# Designing a minibinder for the pEK499-p136 HEPN domain-containing protein

The target was the pEK499-p136 HEPN domain-containing protein from an Actinomycetes bacterium, or possibly one domain of it.

Target sequence: MPFVDEYVEMHQQFEFSYFLIGLLEISLRNKIPITLSEKCGSSQPYWYSQLPLNERGQISLMRALQINRKCPENYLPLSFWRFLLSNKNYGSLWLPSLHRIFPEIPSPKRMNIFKTIDKNMDTALRLRNSVAHFNCDALSTMPYSQMRVKWLLTNLGVDKQLFYQRDLR

Starting minibinder: MTIKEMVKVLIEHALDNPVFLFNSLKVLVKQAKGDPEINRLLKKLLREVEKVIKEGGKGYPKKKPRFKRELEEIAAKA

Predicted complex (target, then binder):
């Protein structure tokens, strides 16, 4: 049946998008706290103590701490990491440390590169929301959105064999 | 997350860092707009913490026990 085949293919694209987003979240939650802890030089990893969070981010962090005092990073949403990697935080948070998060990135001093990270993180968040809501309109742009997430994963140092040319059919 | 739950998080995790406490109190003041007594107590504490931060944090260890008691009072009333 032609319509059944199209639905299955659409579902496989959504599944692959979800897989890519999961890899991104895991990579960021593992790298960002370590990088921020090293910046602070503290024997106690209070990586979150002095972050310039918005209201939503601050509440998310308090909720995550209530759930797990030792590892709140495991309970923070993609939108939290998206905010930290926004262009406005480059100078205050990331200028000397960007390579610790993105070891494959060419030059961490180039402002255009961090603007690209900012834009691709925004695309990743929009893709996650489209998949979570089964927004079929996203299907036409999904390969483009996946490409931007793959760019982030590549520069985070995730093994390309995990996600390039993967067909979930 | 309730006001009471957020205040308890501050008691457990924020007293060692006045900047984190300050930023969290700003959020709590906004969240407590519907409770004038709690809002007043939070604003008072926010101003006291802000003063310590503006003075460079030097008086914070001496004032921390008072800030803890104020948070505990707010949690009991919230």
């Amino acid at each position: 049946m032609p319509f059944v085949d199209e639905y299955v293919e659409m579902h496989q694209q959504f599944e692959f998008s979800y897989f890519l987003i999961g890899l991104l979240e895991i990579s960021l939650r593992n790298k960002i706290p370590i990088t921020l802890s090293e910046k602070c030089g503290s024997s106690q990893p209070y990586w979150y103590s002095q972050l310039p969070l918005n209201e939503r981010g601050q509440i998310s962090l308090m909720r995550a701490l209530q759930i797990n005092r030792k590892c709140p990073e495991n309970y923070l949403p993609l939108s939290f990491w998206r905010f930290l990697l926004s262009n406005k935080n480059y100078g205050s948070l990331w200028l000397p440390s960007l390579h610790r998060i993105f070891p494959e990135i060419p030059s961490p001093k180039r402002m255009n590169i961090f603007k690209t990270i900012d834009k691709n993180m925004d695309t990743a968040l929009r893709l996650r929301n489209s998949v979570a809501h089964f927004n079929c309109d996203a299907l036409s742009t999904m390969p483009y959105s996946q490409m931007r997430v793959k760019w982030l994963l590549t520069n985070l140092g995730v093994d390309k064999q995990l996600f390039y040319q993967r067909d979930l059919r | 997350m309730t006001i009471k739950e957020m205040v308890k998080v501050l008691i457990e995790h924020a007293l060692d860092n006045p900047v984190f406490l300050f930023n969290s109190l700003k959020v709590l003041v906004k969240q407590a707009k519907g409770d004038p007594e709690i809002n007043r107590l939070l604003k008072k504490l926010l101003r006291e913490v802000e003063k310590v931060i503006k003075e460079g944090g030097k008086g914070y260890p001496k004032k921390k026990p008072r800030f803890k008691r104020e948070l505990e009072e707010i949690a009991a009333k919230a």

Every structure and every effect on binding described here came from computation, not from experiment.

## Helix 1 and the N-terminus

We began with V9S, in the binder's first helix, where valine rested against the target's M62, L65 and Q66. Predicted affinity decreased sharply, and the starting design remained the current lead. The variant could not be placed on the target with confidence. This patch probably needed valine's compact, nonpolar shape, which a small polar serine could not supply.

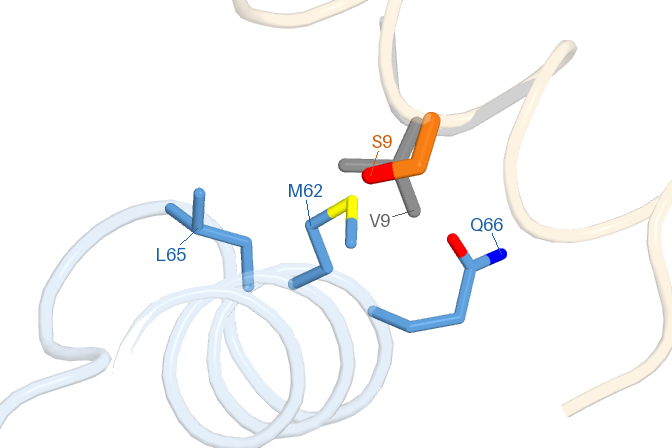
V9S beside target residues M62, L65 and Q66, with the old side chain in gray, the new one in orange and the target's residues in blue. The close-ups each come from a single predicted structure, whose polar contacts are dashed; the text goes by what most predictions agree on, which may be fewer bonds.

Round two was M1W, at the binder's N-terminus, where methionine lay across the target's M62, R63 and Q66. The modelled interface deteriorated badly. Tryptophan kept M62 and R63 but missed Q66, while binder M6 lost target M62 and binder V9 lost target L65. The rigid ring may have unsettled neighbors that flexible methionine had accommodated.

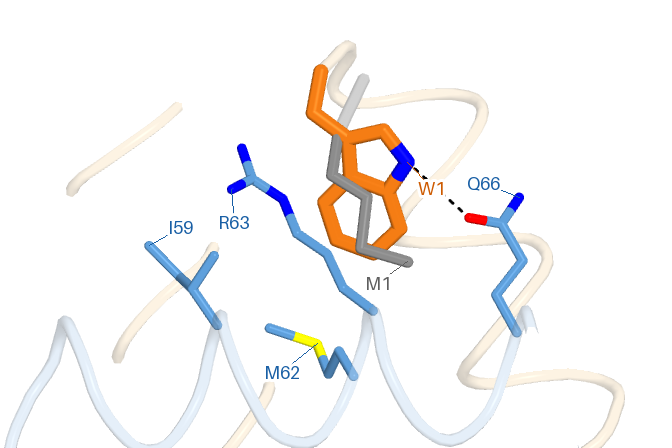
M1W with target residues I59, M62, R63 and Q66.

Round three combined M1F and V9N, replacing two residues that both touched the target's M62 and Q66. The pair ranked far worse. F1 retained all three of methionine's partners. N9 touched M62 and hydrogen-bonded to its backbone, but gave up L65 and Q66. That bond may have been poor compensation for nonpolar packing, although phenylalanine could have shared the blame.

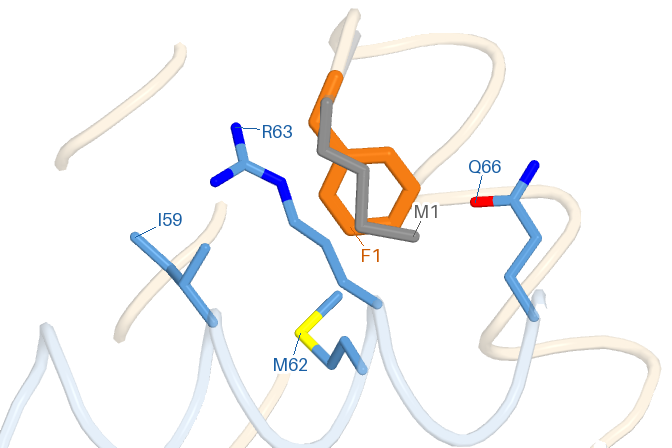
M1F with target residues I59, M62, R63 and Q66.

## Across the two contact helices

Next came L10F and F20I. Binder L10 only grazed the target's M62, whereas F20, in helix 2, nestled against target S49, L61 and L65. This variant underperformed severely in silico, and no reliable complex emerged. Isoleucine may have left the aromatic ring's space unfilled, or the larger residue at position 10 may have crowded its surroundings.

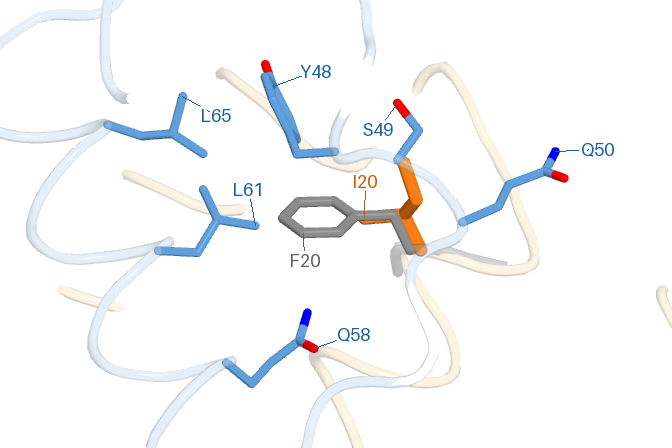
F20I, laid onto the earlier design's pose, with target residues Y48, S49, Q50, Q58, L61 and L65.

In round five, K30F replaced a helix 2 lysine that just brushed the target's E55. Predicted affinity decreased steeply. The phenylalanine did settle against E55, so closer contact was not enough. One plausible reason was the loss of a positive charge near an acidic side chain.

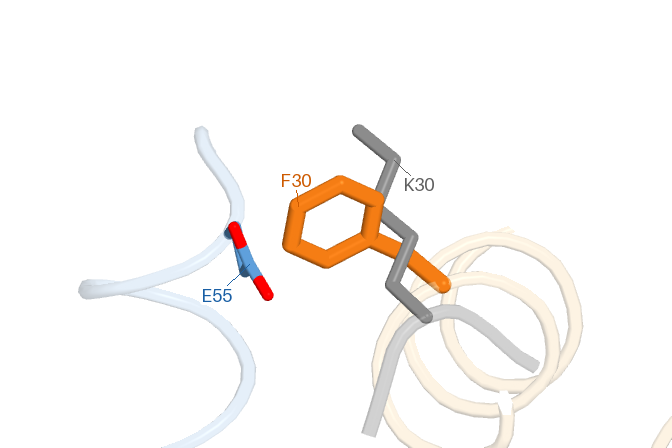
K30F beside target residue E55.

Round six changed two binder methionines with M1L and M6I. Both had touched the target's M62, and M1 also reached R63 and Q66. The result ranked far worse, with no trustworthy placement on the target. Both replacements were hydrophobic but branched, which suggested that methionine's reach and flexibility mattered at one or both positions.

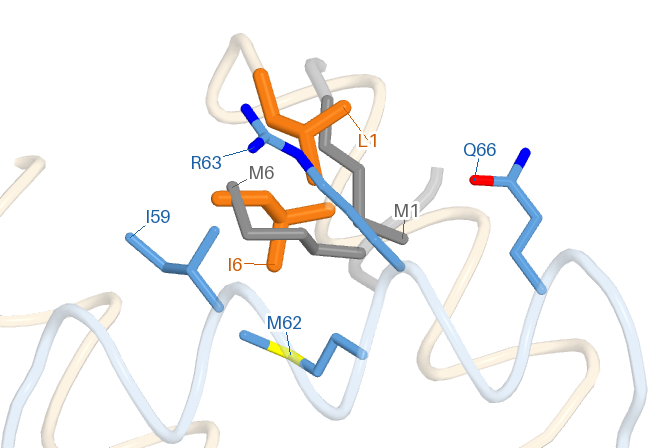
M1L and M6I with target residues I59, M62, R63 and Q66.

We then came to E5K and S24P. Binder E5 leaned on the target's Q66, and S24, within helix 2, hydrogen-bonded to target Q58. The modelled interface deteriorated greatly, leaving the binder's position uncertain. Proline lacks serine's hydroxyl and tends to disrupt helices, making it a reasonable suspect, but the charge reversal at position 5 was not tested separately.

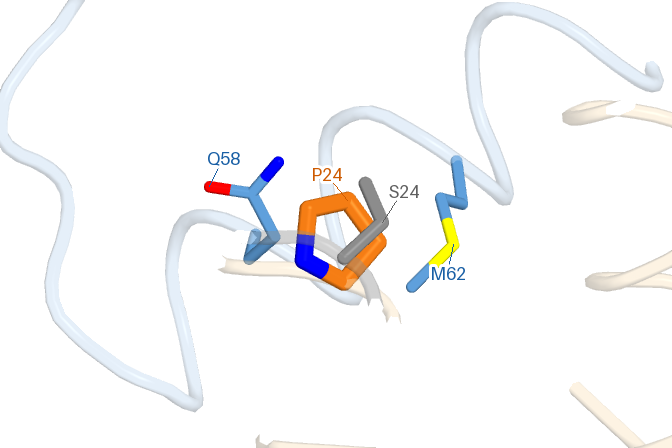
S24P, laid onto the earlier design's pose, with target residues Q58 and M62.

Round eight paired S24Y with K30N, altering the serine bonded to the target's Q58 and the lysine that skimmed target E55. Again the variant underperformed by a wide margin in silico, without a dependable binding mode. Tyrosine may have been too large for serine's space, and asparagine removed the same charge as K30F had.

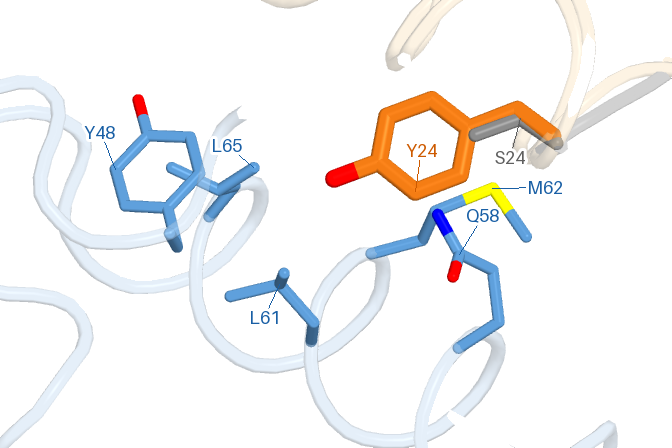
S24Y, laid onto the earlier design's pose, with target residues Y48, Q58, L61, M62 and L65.

Round nine brought E5N and N17F. Binder E5 contacted the target's Q66, while N17, in the loop between helices 1 and 2, touched and hydrogen-bonded to target S49. The design ranked worse. N5 hardly reached Q66, and F17 lay against the target's Y46 and S49 without the hydrogen bond. The new aromatic contact apparently did not offset what the two changes gave up.

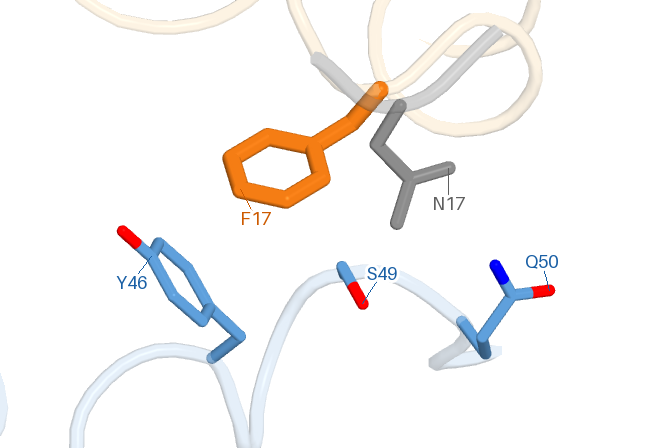
N17F with target residues Y46, S49 and Q50.

For round ten, the mutations were E5L and V27R. Besides E5's contact with the target's Q66, this involved a helix 2 valine seated among target E55, Q58 and I59. We saw a large decrease in predicted affinity, and the complex could not be modelled confidently. Arginine might have paired with E55, but was perhaps too long and polar for valine's seat. E5L could also have contributed.

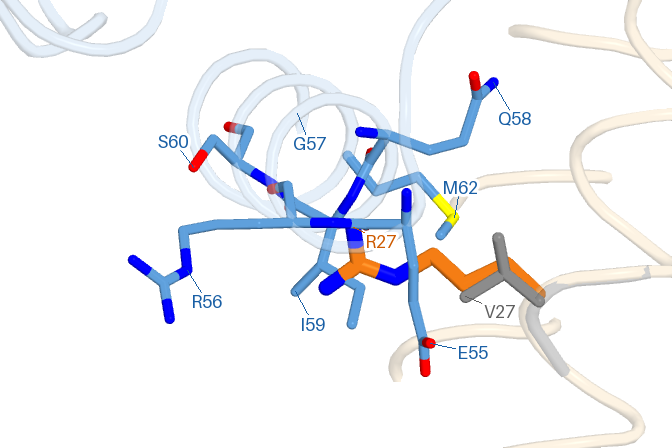
V27R, laid onto the earlier design's pose, with target residues E55, R56, G57, Q58, I59, S60 and M62.

Round eleven made E12Q and F20Y. Binder E12 formed a salt bridge with the target's R69, and F20 sat against target S49, L61 and L65. The variant ranked far worse and found no convincing position on the target. Either small change could have been costly: glutamine removed the bridge's negative charge, and tyrosine brought a hydroxyl toward two leucines.

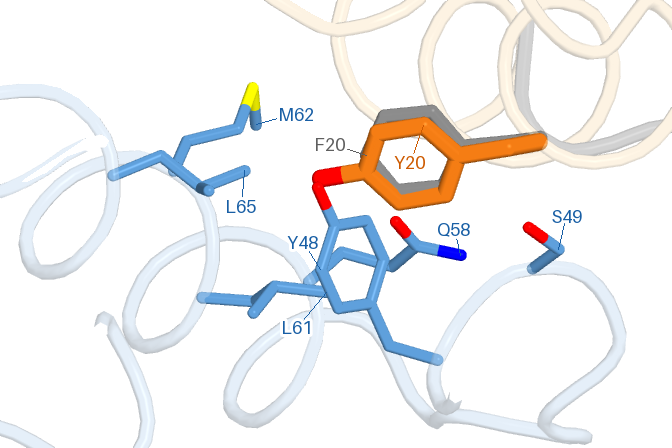
F20Y with target residues Y48, S49, Q58, L61, M62 and L65.

## The far end of helix 2, and helix 4

Round twelve introduced Q31R and E70I. Binder Q31 hydrogen-bonded to the target's E55 and touched I59, while E70, in helix 4, had no lasting contact with the target. The modelled interface improved, and both mutations were carried forward in the current lead.

R31 traded glutamine's contacts for a salt bridge with E55, and I70 stayed clear of the target. Elsewhere, binder S24 gained target M62, and binder V9 lost target L65. Charge pairing offered a plausible explanation, but neither mutation was tested alone, so neither could claim the credit.

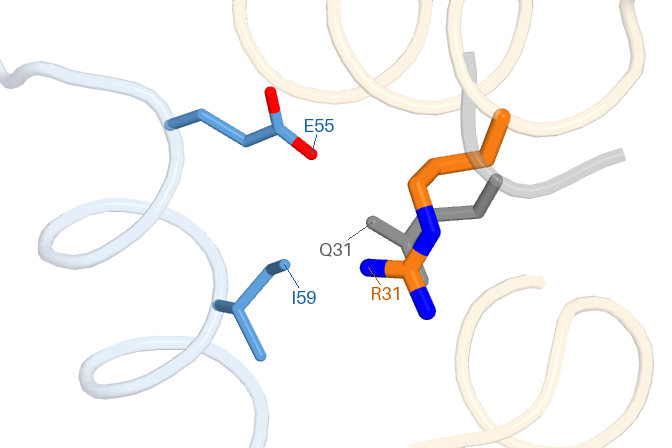
Q31R with target residues E55 and I59.

## The connecting loop and its surroundings

Round thirteen applied D16P and V52A to that lead. Binder D16, in the connecting loop, made a glancing contact with the target's P45, and V52, in helix 3, made no consistent contact. Predicted affinity decreased. Neither new residue engaged the target steadily, so the contacts explained little. Proline may have constrained the loop, or alanine may have loosened the binder's own packing.

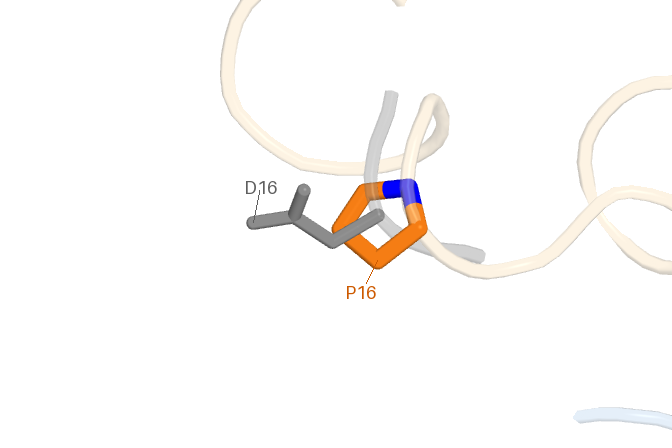
D16P, with no target residue close enough to be drawn.

The next mutation, P18D, replaced a proline at the start of the binder's helix 2 that had no regular partner on the target. It underperformed the current lead in silico. Aspartate found no partner either. Although binder F20 gained packing on target S49, three contacts disappeared: N17's hydrogen bond to target S49, S24's packing on target M62 and R31's salt bridge with target E55. Proline may have helped hold the helix in position.

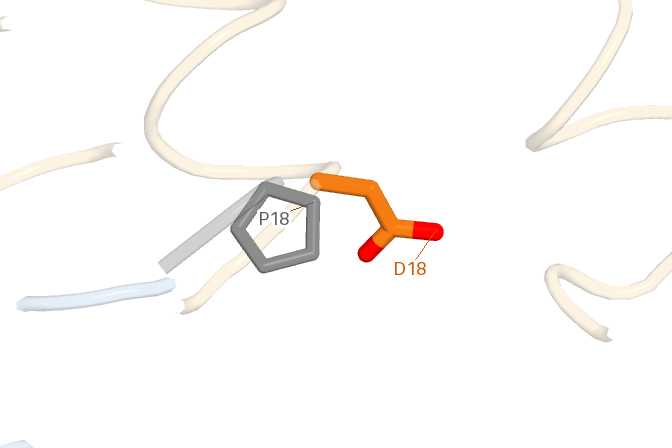
P18D, with no target residue close enough to be drawn.

Round fifteen was L15N, at a binder loop position that likewise had no persistent target contact. Predicted affinity increased, and the mutation joined the current lead. N15 itself remained off the target, but its neighbors rearranged. Binder N17 gave up its hydrogen bond to target S49 and gained contact with target Q50. Binder F20 picked up packing on S49 and a backbone-to-backbone hydrogen bond with it. Asparagine, which readily adopts turn conformations, may have let the binder's loop fit the target's loop more closely.

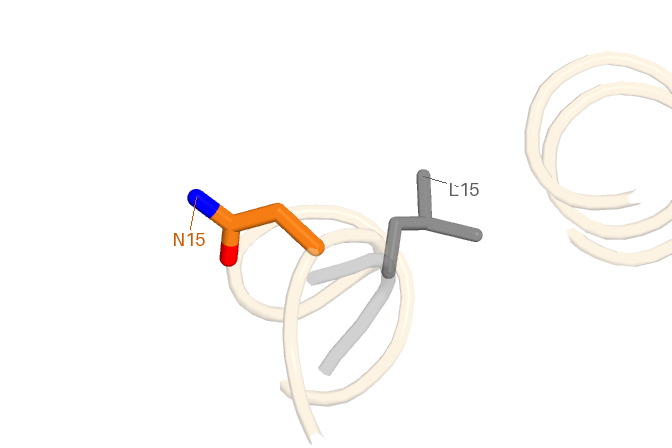
L15N, with no target residue close enough to be drawn.

## Helix 1 against the target's M62

Round sixteen combined M6F and V9I. In the current lead, both binder positions touched the target's M62, and V9 also touched Q66. The modelled interface deteriorated sharply, so the lead was kept.

Both new side chains retained their partners. Binder L10 and F20 gained target M62, binder N23 hydrogen-bonded to the backbone of target L51, and binder S24 lost M62. These contacts did not account for so large a decline, though the extra bulk may have strained the fit.

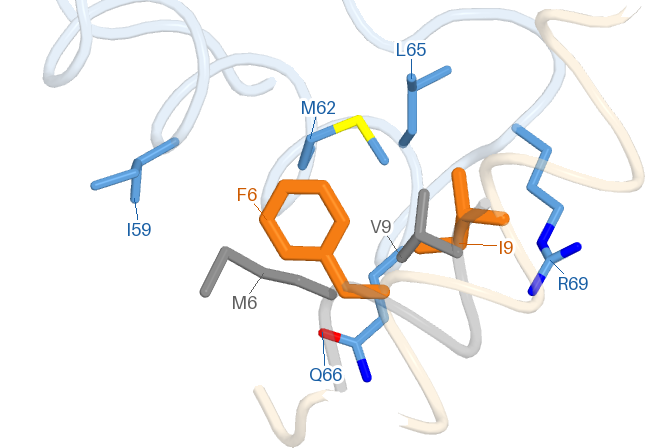
V9I and M6F with target residues I59, M62, L65, Q66 and R69.

## The resulting design and its interface

The best design came from round fifteen and carried L15N, Q31R and E70I. It ranked far better than the start, and its interface was predicted with confidence.

Its sequence: MTIKEMVKVLIEHANDNPVFLFNSLKVLVKRAKGDPEINRLLKKLLREVEKVIKEGGKGYPKKKPRFKRILEEIAAKA

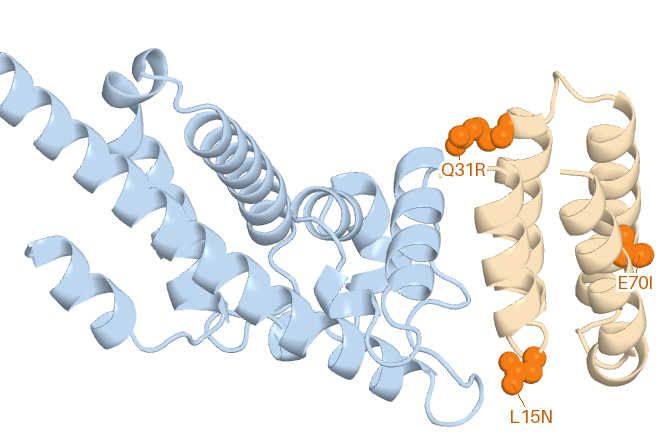
The whole final complex, with the target in pale blue, the binder in pale orange and the side chains that differ from the start as orange spheres.

So what did this target want? The predictions favored close, largely nonpolar packing along its helical stretch from E55 to Q66. Binder M1, M6 and V9 surrounded target M62, F20 covered target Y48, S49, L61 and L65, and V27 met target E55, Q58 and I59. That meant flexible methionines at 1 and 6, compact valines at 9 and 27, and phenylalanine at 20, although only positions 1 and 9 among these were tested singly.

Among polar contacts, the favored design kept a small serine at 24 bonded to target Q58 and an acidic E12 paired with target R69. Positive charge near target E55, from K30 and R31, appeared welcome, though R31's salt bridge was not among the final model's steady contacts. Against the target's S49 and Q50, where binder D16, N17, V19 and F20 sat, the predictions favored asparagine at 15 and proline at 18, probably for shaping the backbone.

They argued against added bulk around target M62, polar residues at binder position 9, an aromatic in place of K30 and, less certainly, proline within helix 2 at position 24.